A small binder has to pay for stripping water from the surface it covers. On this type II toxin-antitoxin system RelE/ParE family toxin from Pseudomonadota, that surface mixes aromatic rings, small nonpolar side chains, exposed backbone and carboxylates, each with different chemical demands. All structures here are computed rather than measured, as is every verdict on whether binding rises, falls or holds.

Target sequence: MAISFRDPWLEEFYYSGARQRQIPIGVENTLRRKLQIVDASADEADLIEAPSNGFQWLDSELAGFCTIRVNRVYRLVFRMKDGQKTDLFFEEHRIRER

Starting minibinder, 94 residues: MSKLEKIVKINMKQFRFNASFYLYKRDRKNKKSKKSKKKNRRIMELVDRFLPAMAKEMIEEIKKGELSSREDVIEKSKKIRKALLEEVEKLLNQ

Co-folded model of the target and the binder:
């Protein structure tokens, strides 16, 4: 099981807890918990079991990526294969995009 | 406590969560049998000895100046994470 980040600032947040300008203050605790869940997951079934994750495989320009929700506004997006989570990034959720 | 020591503590909490979450998910797939729960408890007892020992070792290295940068502390923590999760997987499959 491994995790790699698209953005170095997100990796620094995860491993050091240092504040990052890109993360709203009220979102930091939730983001950390969701990162821990992604990091610890062995496959998509581990993410699907918790409905609050809202797990989905993405298509179109993000084909091959999946996502889980951080809150109503933000999500995590990453590739997942054989317990490897790669190209992970944090972004604002676009509710009308599927 | 120093900024580097705080990083060690953050990482050890995260790694404990990683191990616990992995075992919990496997236990649900195994229908929460008494045998599976006992095995998971023994594995977590080992995790709970291993992680504090690694934290203590890293903190001693920080105090001696042998680990002196954020980058070095994080890199060593990632190696500990990898070793931990590989050992948990191995013990679970015995």
């Amino acid at each position: 099981m491994a995790i790699s980040f698209r953005d170095p600032w997100l990796e620094e947040f995860y491993y050091s807890g240092a504040r990052q300008r890109q993360i709203p203050i009220g979102v930091e605790n939730t983001l950390r918990r969701k990162l821990q869940i992604v990091d610890a997951s062995a496959d998509e079934a581990d993410l699907i079991e918790a409905p609050s994750n809202g797990f989905q495989w993405l298509d179109s320009e993000l084909a091959g990526f999946c996502t889980i929700r951080v809150n109503r506004v933000y999500r995590l997006v990453f590739r997942m294969k054989d317990g490897q989570k790669t190209d992970l990034f944090f972004e604002e959720h676009r509710i009308r995009e599927r | 406590m120093s900024k580097l020591e705080k990083i060690v503590k953050i990482n050890m909490k995260q790694f404990r969560f990683n191990a616990s979450f992995y075992l919990y998910k496997r236990d649900r797939k195994n229908k929460k049998s008494k045998k599976s729960k006992k095995k998971n408890r023994r594995i977590m007892e080992l995790v709970d000895r291993f992680l504090p020992a690694m934290a203590k070792e890293m903190i001693e290295e920080i105090k001696k100046g042998e680990l002196s940068s954020r980058e070095d502390v994080i890199e060593k923590s990632k190696k500990i994470r990898k070793a931990l999760l590989e050992e948990v997987e191995k013990l679970l499959n015995q």

The binder's first helix runs from the target's Tyr14, Tyr15 and Ser16, across Gln36, Ile37 and Ala40, to the acidic Asp46 and Glu49. Its third helix meets target residues including Tyr15 and Asp39. Each mutant is made from the best design so far, the incumbent, and compared with it.

## Mutant 1: I7Y, Y22K, R70T

Adding I7Y, Y22K and R70T to the binder is predicted to make binding no different. The new Tyr7 rests against target Ser16, as isoleucine does. Lys22 gives up the tyrosine's contacts with target Met1 and Ala42, and Thr70 touches target Glu12 without the former salt bridge. These contacts appear dispensable, although gains and losses could be cancelling. The starting design remains the incumbent.

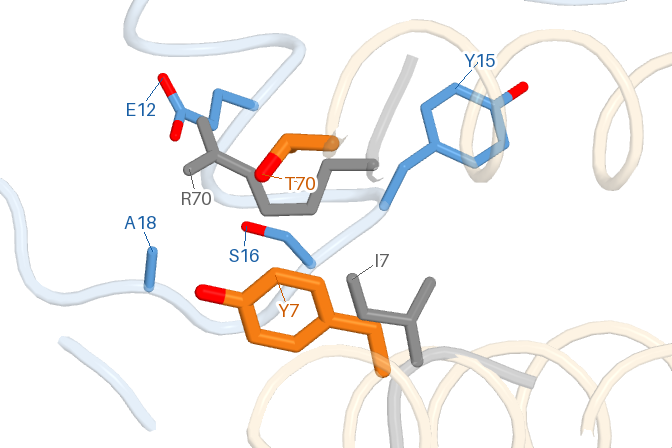
I7Y and R70T near target Glu12, Tyr15, Ser16 and Ala18, with old side chains gray, new ones orange and target residues blue. Dashes in these pictures mark polar contacts in a single prediction; the text goes by what most predictions agree on, which may be fewer bonds.

## Mutant 2: Q14H, K78H

Against the incumbent, the pair Q14H and K78H wins on predicted binding. Binder His14 keeps glutamine's hydrogen bond to the backbone of target Tyr14 and its packing against Tyr14 and Gln36, but exchanges a hydrogen bond to target Arg32 for one to Gln36. Binder His78 trades a salt bridge with target Glu11 for a hydrogen bond to Tyr15, against which it still lies. Histidine offers hydrogen bonding on a compact, rigid ring, which may suit either position. Both substitutions are carried forward.

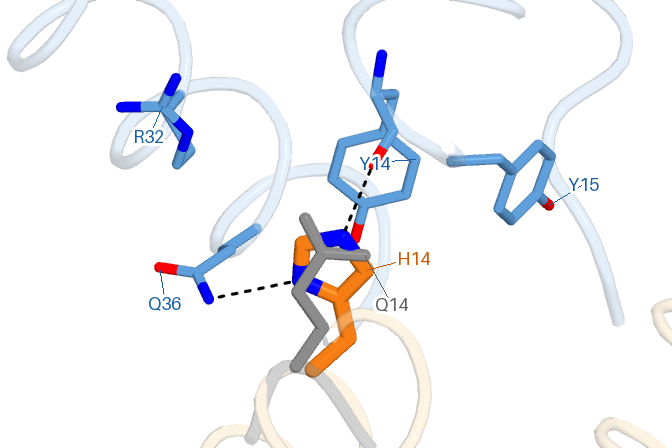
Q14H with target Tyr14, Tyr15, Arg32 and Gln36.

## Mutant 3: F17Y, N18K

In this binder, F17Y and N18K sharply reduce predicted binding. Tyr17 covers target Gln36, Ile37 and Ala40 just as phenylalanine does. Lys18 gains a salt bridge to target Asp39 and a hydrogen bond to its backbone, while binder Arg81 loses its own bond to that backbone and His78 loses its bond to target Tyr15. Burying a hydroxyl and a charge may cost more than the new bonds repay. The mutant is discarded.

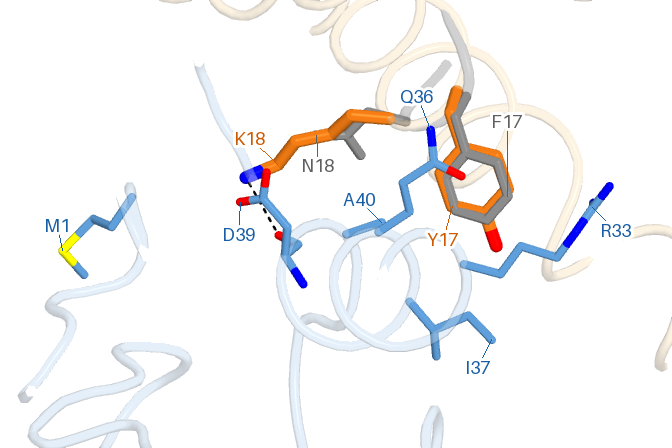
F17Y and N18K with target Met1, Arg33, Gln36, Ile37, Asp39 and Ala40.

## Mutant 4: H14E, R28K

With H14E and R28K, computed binding weakens greatly. The mutant cannot be placed reliably on the target, so only the old contacts offer guidance. Binder His14 hydrogen-bonds to target Tyr14 and Gln36, and Arg28 pairs with target Glu49. Lysine preserves the charge, whereas a charged glutamate cannot donate a hydrogen bond, making H14E the likelier, though unproven, cause.

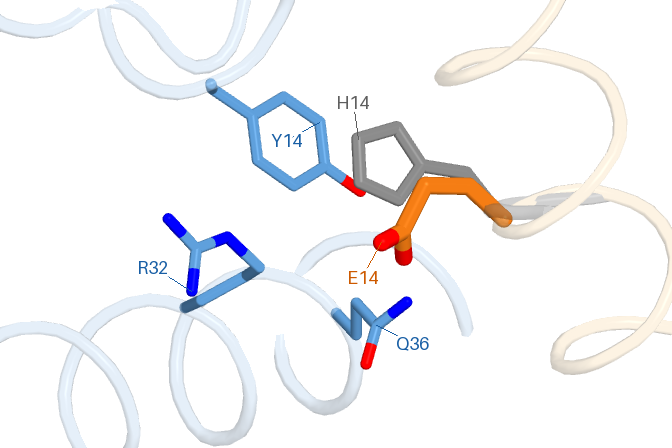
H14E, laid onto the incumbent's pose, with target Tyr14, Arg32 and Gln36.

## Mutant 5: F17I, N18Y

Adding F17I and N18Y is expected to make binding much weaker. Binder Ile17 still reaches target Gln36 but lets go of Ile37 and Ala40, probably because a short, branched side chain cannot span what a ring covers. Tyr18 touches target Asp39 as well as Ala40, while the hydrogen bond from binder His78 to target Tyr15 disappears. Lost coverage and added bulk may both contribute, and the incumbent stands.

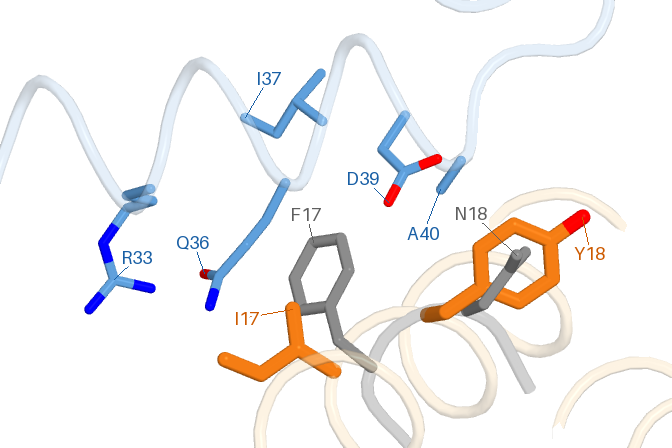
F17I and N18Y with target Arg33, Gln36, Ile37, Asp39 and Ala40.

## Mutant 6: F21N, I74L

Against the incumbent, F21N with I74L loses heavily on predicted binding, and no dependable model of the complex emerges. In the incumbent, Phe21 lies over target Ala40 and Asp46, and Ile74 leans on target Tyr15. Exchanging a broad nonpolar ring for a small amide is the more drastic step, but leucine's different branching could also matter.

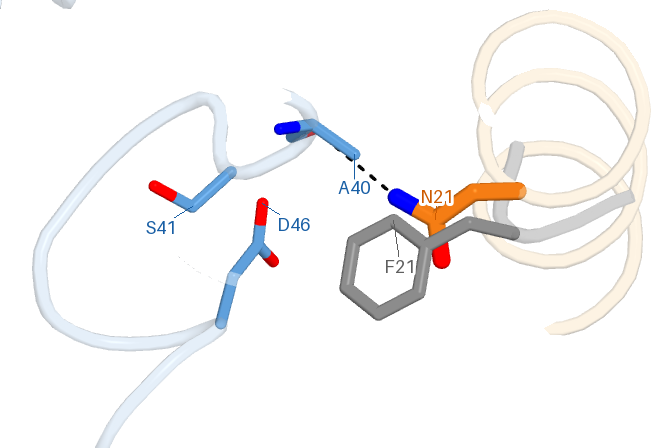
F21N with target Ala40, Ser41 and Asp46.

## Mutant 7: F17M, R70M

In this binder, F17M and R70M greatly reduce modelled binding and leave the bound arrangement uncertain. Binder Arg70 only grazes target Glu11, Glu12 and Tyr15, whereas Phe17 sits against target Gln36, Ile37 and Ala40. Suspicion therefore falls on position 17, where methionine is nonpolar but lacks the ring's flat, rigid face.

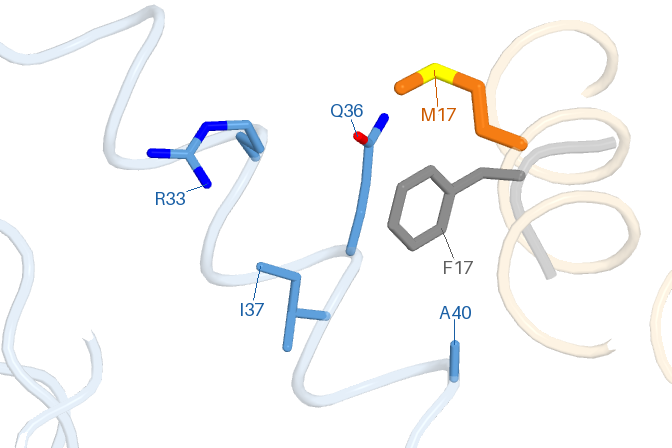
F17M with target Arg33, Gln36, Ile37 and Ala40.

## Mutant 8: R70M, R81Q

With R70M and R81Q, predicted binding weakens. Met70 settles against target Glu12, but Gln81 makes no lasting contact, surrendering arginine's salt bridge to target Asp39 and its hydrogen bond to that residue's backbone. The shorter, neutral amide presumably lacks the reach and charge for this role. Neither substitution is kept.

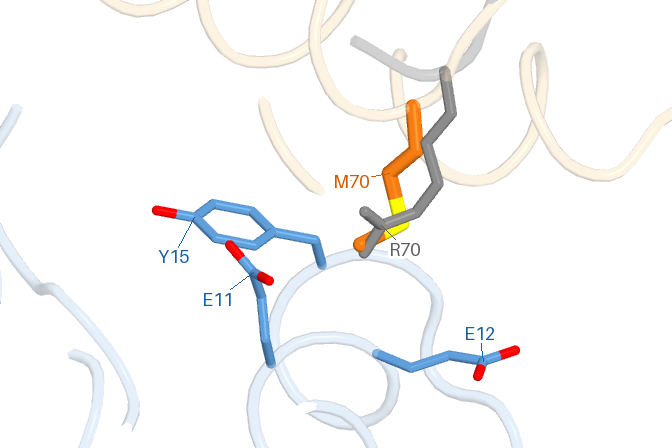
R70M with target Glu11, Glu12 and Tyr15.

## Mutant 9: F21K, R81H

Adding F21K and R81H should, by prediction, make binding far weaker. The new contacts cannot be assigned with confidence. Lysine removes the ring that covers target Ala40 and Asp46, and histidine, short and mostly uncharged, is an unlikely replacement in arginine's salt bridge with target Asp39. Either loss could be responsible.

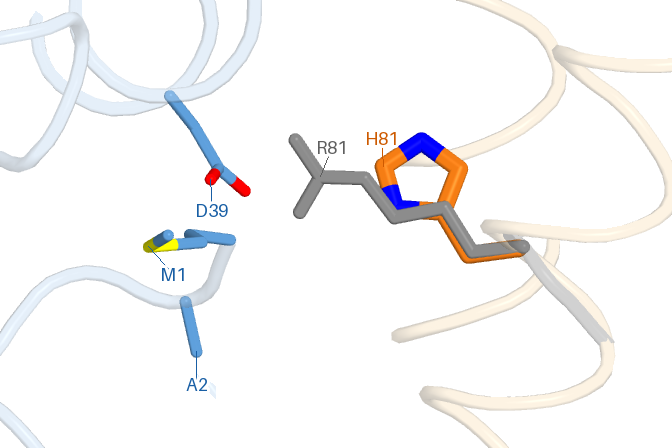
R81H, laid onto the incumbent's pose, with target Met1, Ala2 and Asp39.

## Mutant 10: H14N, F21S, R81H

Against the incumbent, the combination of H14N, F21S and R81H loses on computed binding by a wide margin. It alters the partners of target Tyr14, Gln36, Ala40 and Asp39 at once, and yields no trustworthy bound structure. Each replacement is smaller, so lost reach and packing are plausible causes, but the blame cannot be divided.

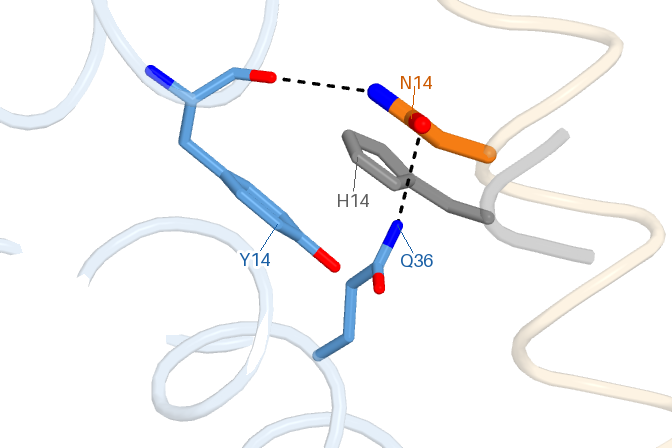
H14N with target Tyr14 and Gln36.

## Mutant 11: I10L, Y24K

In this binder, I10L and Y24K do not appreciably alter predicted binding. Leu10 adds contact with target Tyr15 to that with Ser16, while Lys24 drops the tyrosine's hydrogen bond to target Glu49. Target Tyr15 also gains a backbone hydrogen bond with binder Asn11 and loses its bond with His78. The changes may be minor or may offset each other, and the incumbent stays.

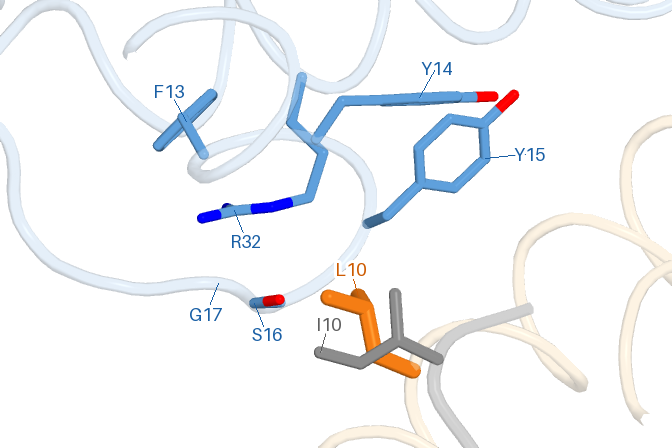
I10L with target Phe13, Tyr14, Tyr15, Ser16, Gly17 and Arg32.

## Mutant 12: I10N, F17V

With I10N and F17V, binding is predicted to weaken severely. Asn10 leaves target Ser16 to hydrogen-bond with the backbone of Tyr14 and Tyr15, and binder Arg70 gains salt bridges to target Glu11 and Glu12. Val17, however, retains only target Gln36, and binder His78 loses its hydrogen bond. The new polar contacts, which compete with water, apparently cannot make up for the lost packing on target Ile37 and Ala40.

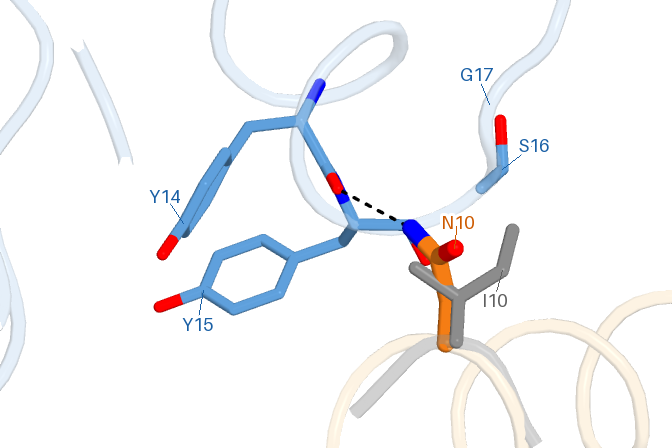
I10N with target Tyr14, Tyr15, Ser16 and Gly17.

## Mutant 13: N18A, K25R

Adding N18A and K25R is expected to leave binding about the same. Ala18 merely brushes target Ala40, against which asparagine packs, and Arg25 reproduces lysine's salt bridge with target Asp46. The amide at binder position 18 thus seems to contribute little. The incumbent is unchanged.

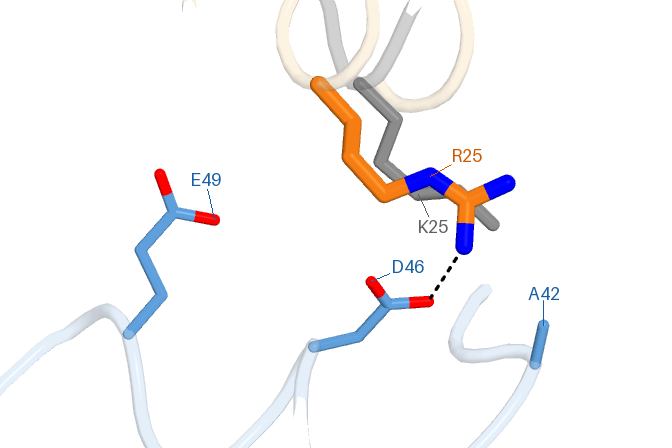
K25R with target Ala42, Asp46 and Glu49.

## Mutant 14: F21W, R70Q

Against the incumbent, F21W with R70Q loses badly on modelled binding. Trp21 keeps contact with target Ala40 but not Asp46, and the binder's neighboring Phe17 loses touch with Ala40. Gln70 gives up only glancing contacts. A reasonable inference is that the larger indole disturbs the fit of both rings, so aromatic character alone is not enough.

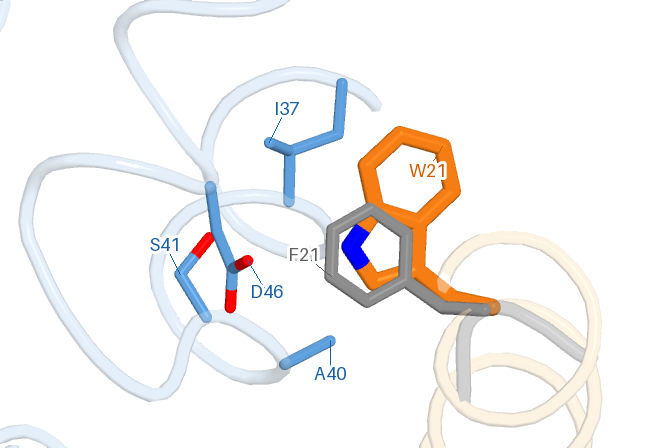
F21W with target Ile37, Ala40, Ser41 and Asp46.

## Mutant 15: N18V, K25R, D27N

In this binder, N18V, K25R and D27N boost predicted binding. Val18 presents a nonpolar surface to target Ala40 in place of an amide. Arg25 keeps the salt bridge to target Asp46 and adds a hydrogen bond to the Ala40 backbone, while binder Arg28 also pairs with Asp46. Position 27 makes no stable contact before or after, though removing its negative charge may help near an acidic patch. Target Tyr15 again exchanges its hydrogen bond with binder His78 for a backbone bond with Asn11.

Since K25R only ties when paired with N18A, valine or the charge change may make the difference. All three substitutions enter the incumbent.

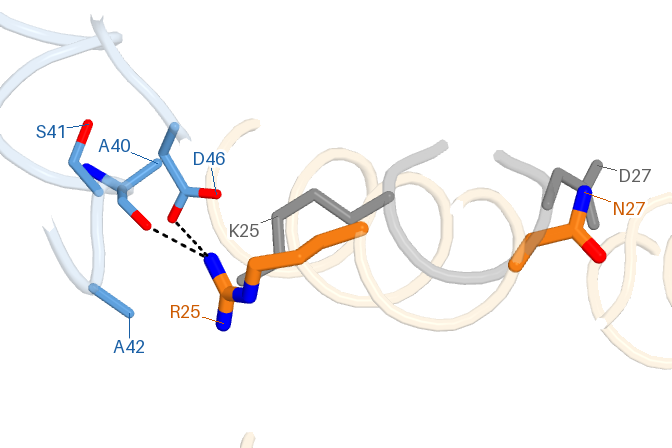
K25R and D27N with target Ala40, Ser41, Ala42 and Asp46.

## Mutant 16: I10L, K38R

With I10L and K38R, computed binding improves. Binder Ile10 only skims the target from Tyr14 to Gly17, whereas Leu10 seats against Ser16. Binder Val18 gains contact with target Asp39, and Arg81 with target Ala2, although Arg25 loses its backbone hydrogen bond. Position 38, in the binder's second helix, stays off the interface. Leucine's shape may fit better, but I10L only ties alongside Y24K, so it cannot take sole credit. Both substitutions are retained.

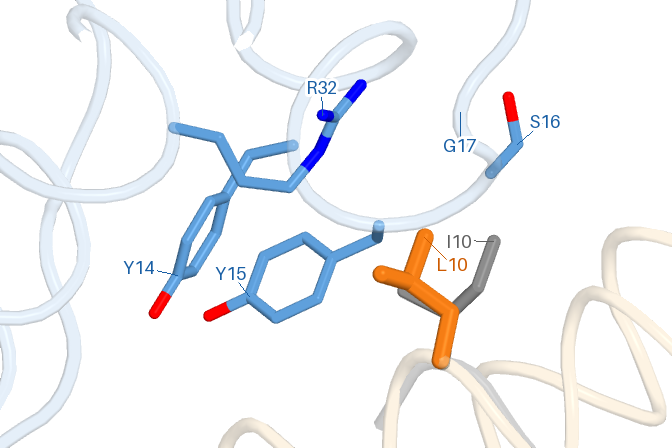
I10L with target Tyr14, Tyr15, Ser16, Gly17 and Arg32.

## Mutant 17: K13G, H78M

Adding K13G and H78M is predicted to make binding tighter. Gly13, like lysine, scarcely meets target Gln36, and Met78, like histidine, lies against target Tyr15. Binder Leu10 now reaches Tyr15 too, perhaps through a small adjustment of the first helix, but the contacts otherwise explain little. This mutant becomes the incumbent.

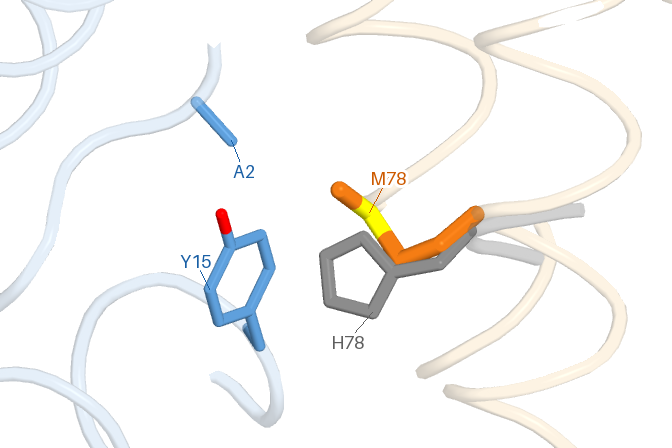
H78M with target Ala2 and Tyr15.

## Mutant 18: K37E, M78H

Against the incumbent, K37E with M78H ties on predicted binding. Binder position 37 has no persistent target contact with either charge, and the restored His78 still rests on target Tyr15. Binder Tyr24 gains a hydrogen bond to target Glu49, and Arg70 a salt bridge to target Glu12, without net benefit. The tie hints that K13G matters in the preceding gain, although K37E clouds the comparison. Neither substitution is adopted.

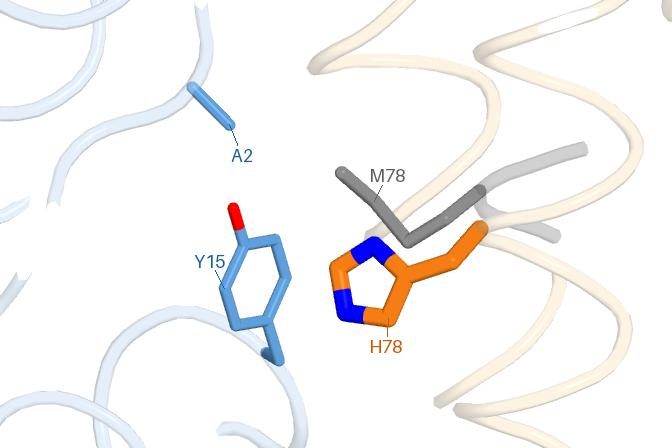
M78H with target Ala2 and Tyr15.

## The resulting design and what the target favors

The best design is mutant 17, which carries I10L, K13G, Q14H, N18V, K25R, D27N, K38R and K78M. It is predicted to bind far better than the starting design, and its interface is modelled with confidence.

Final sequence: MSKLEKIVKLNMGHFRFVASFYLYRRNRKNKKSKKSKRKNRRIMELVDRFLPAMAKEMIEEIKKGELSSREDVIEKSMKIRKALLEEVEKLLNQ

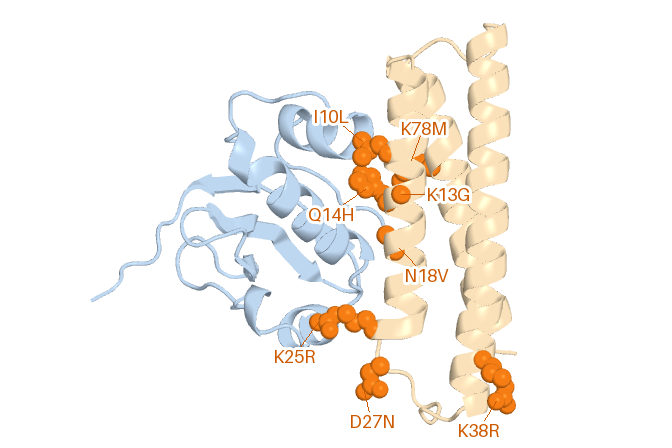
The final complex, with the target pale blue, the binder pale orange and side chains that differ from the start as orange spheres.

The predictions favor a closely fitted nonpolar center: phenylalanine at binder positions 17 and 21, together covering target Gln36, Ile37, Ala40 and Asp46, with a small residue such as valine at 18. Every mutant that replaces either phenylalanine fares far worse, whether the replacement is smaller, larger or more polar, though each carries other substitutions too.

Around this center, they favor histidine at binder position 14, bonded to target Gln36 and the Tyr14 backbone, and arginine at 81, paired with target Asp39. Target Tyr15 is enclosed by binder Leu10, Ile74 and either methionine or histidine at 78, while Asn11 holds its backbone. The acidic end of the site is met by positive charge, with binder Arg25 pairing with target Glu49 and Arg26 with target Asp46 in the final model.

Binder positions 7, 22, 24 and 70 appear more forgiving. What the predictions discourage is changing the two phenylalanine rings, putting glutamate or asparagine at 14, shortening Arg81, or accepting extra polar contacts at the expense of central packing.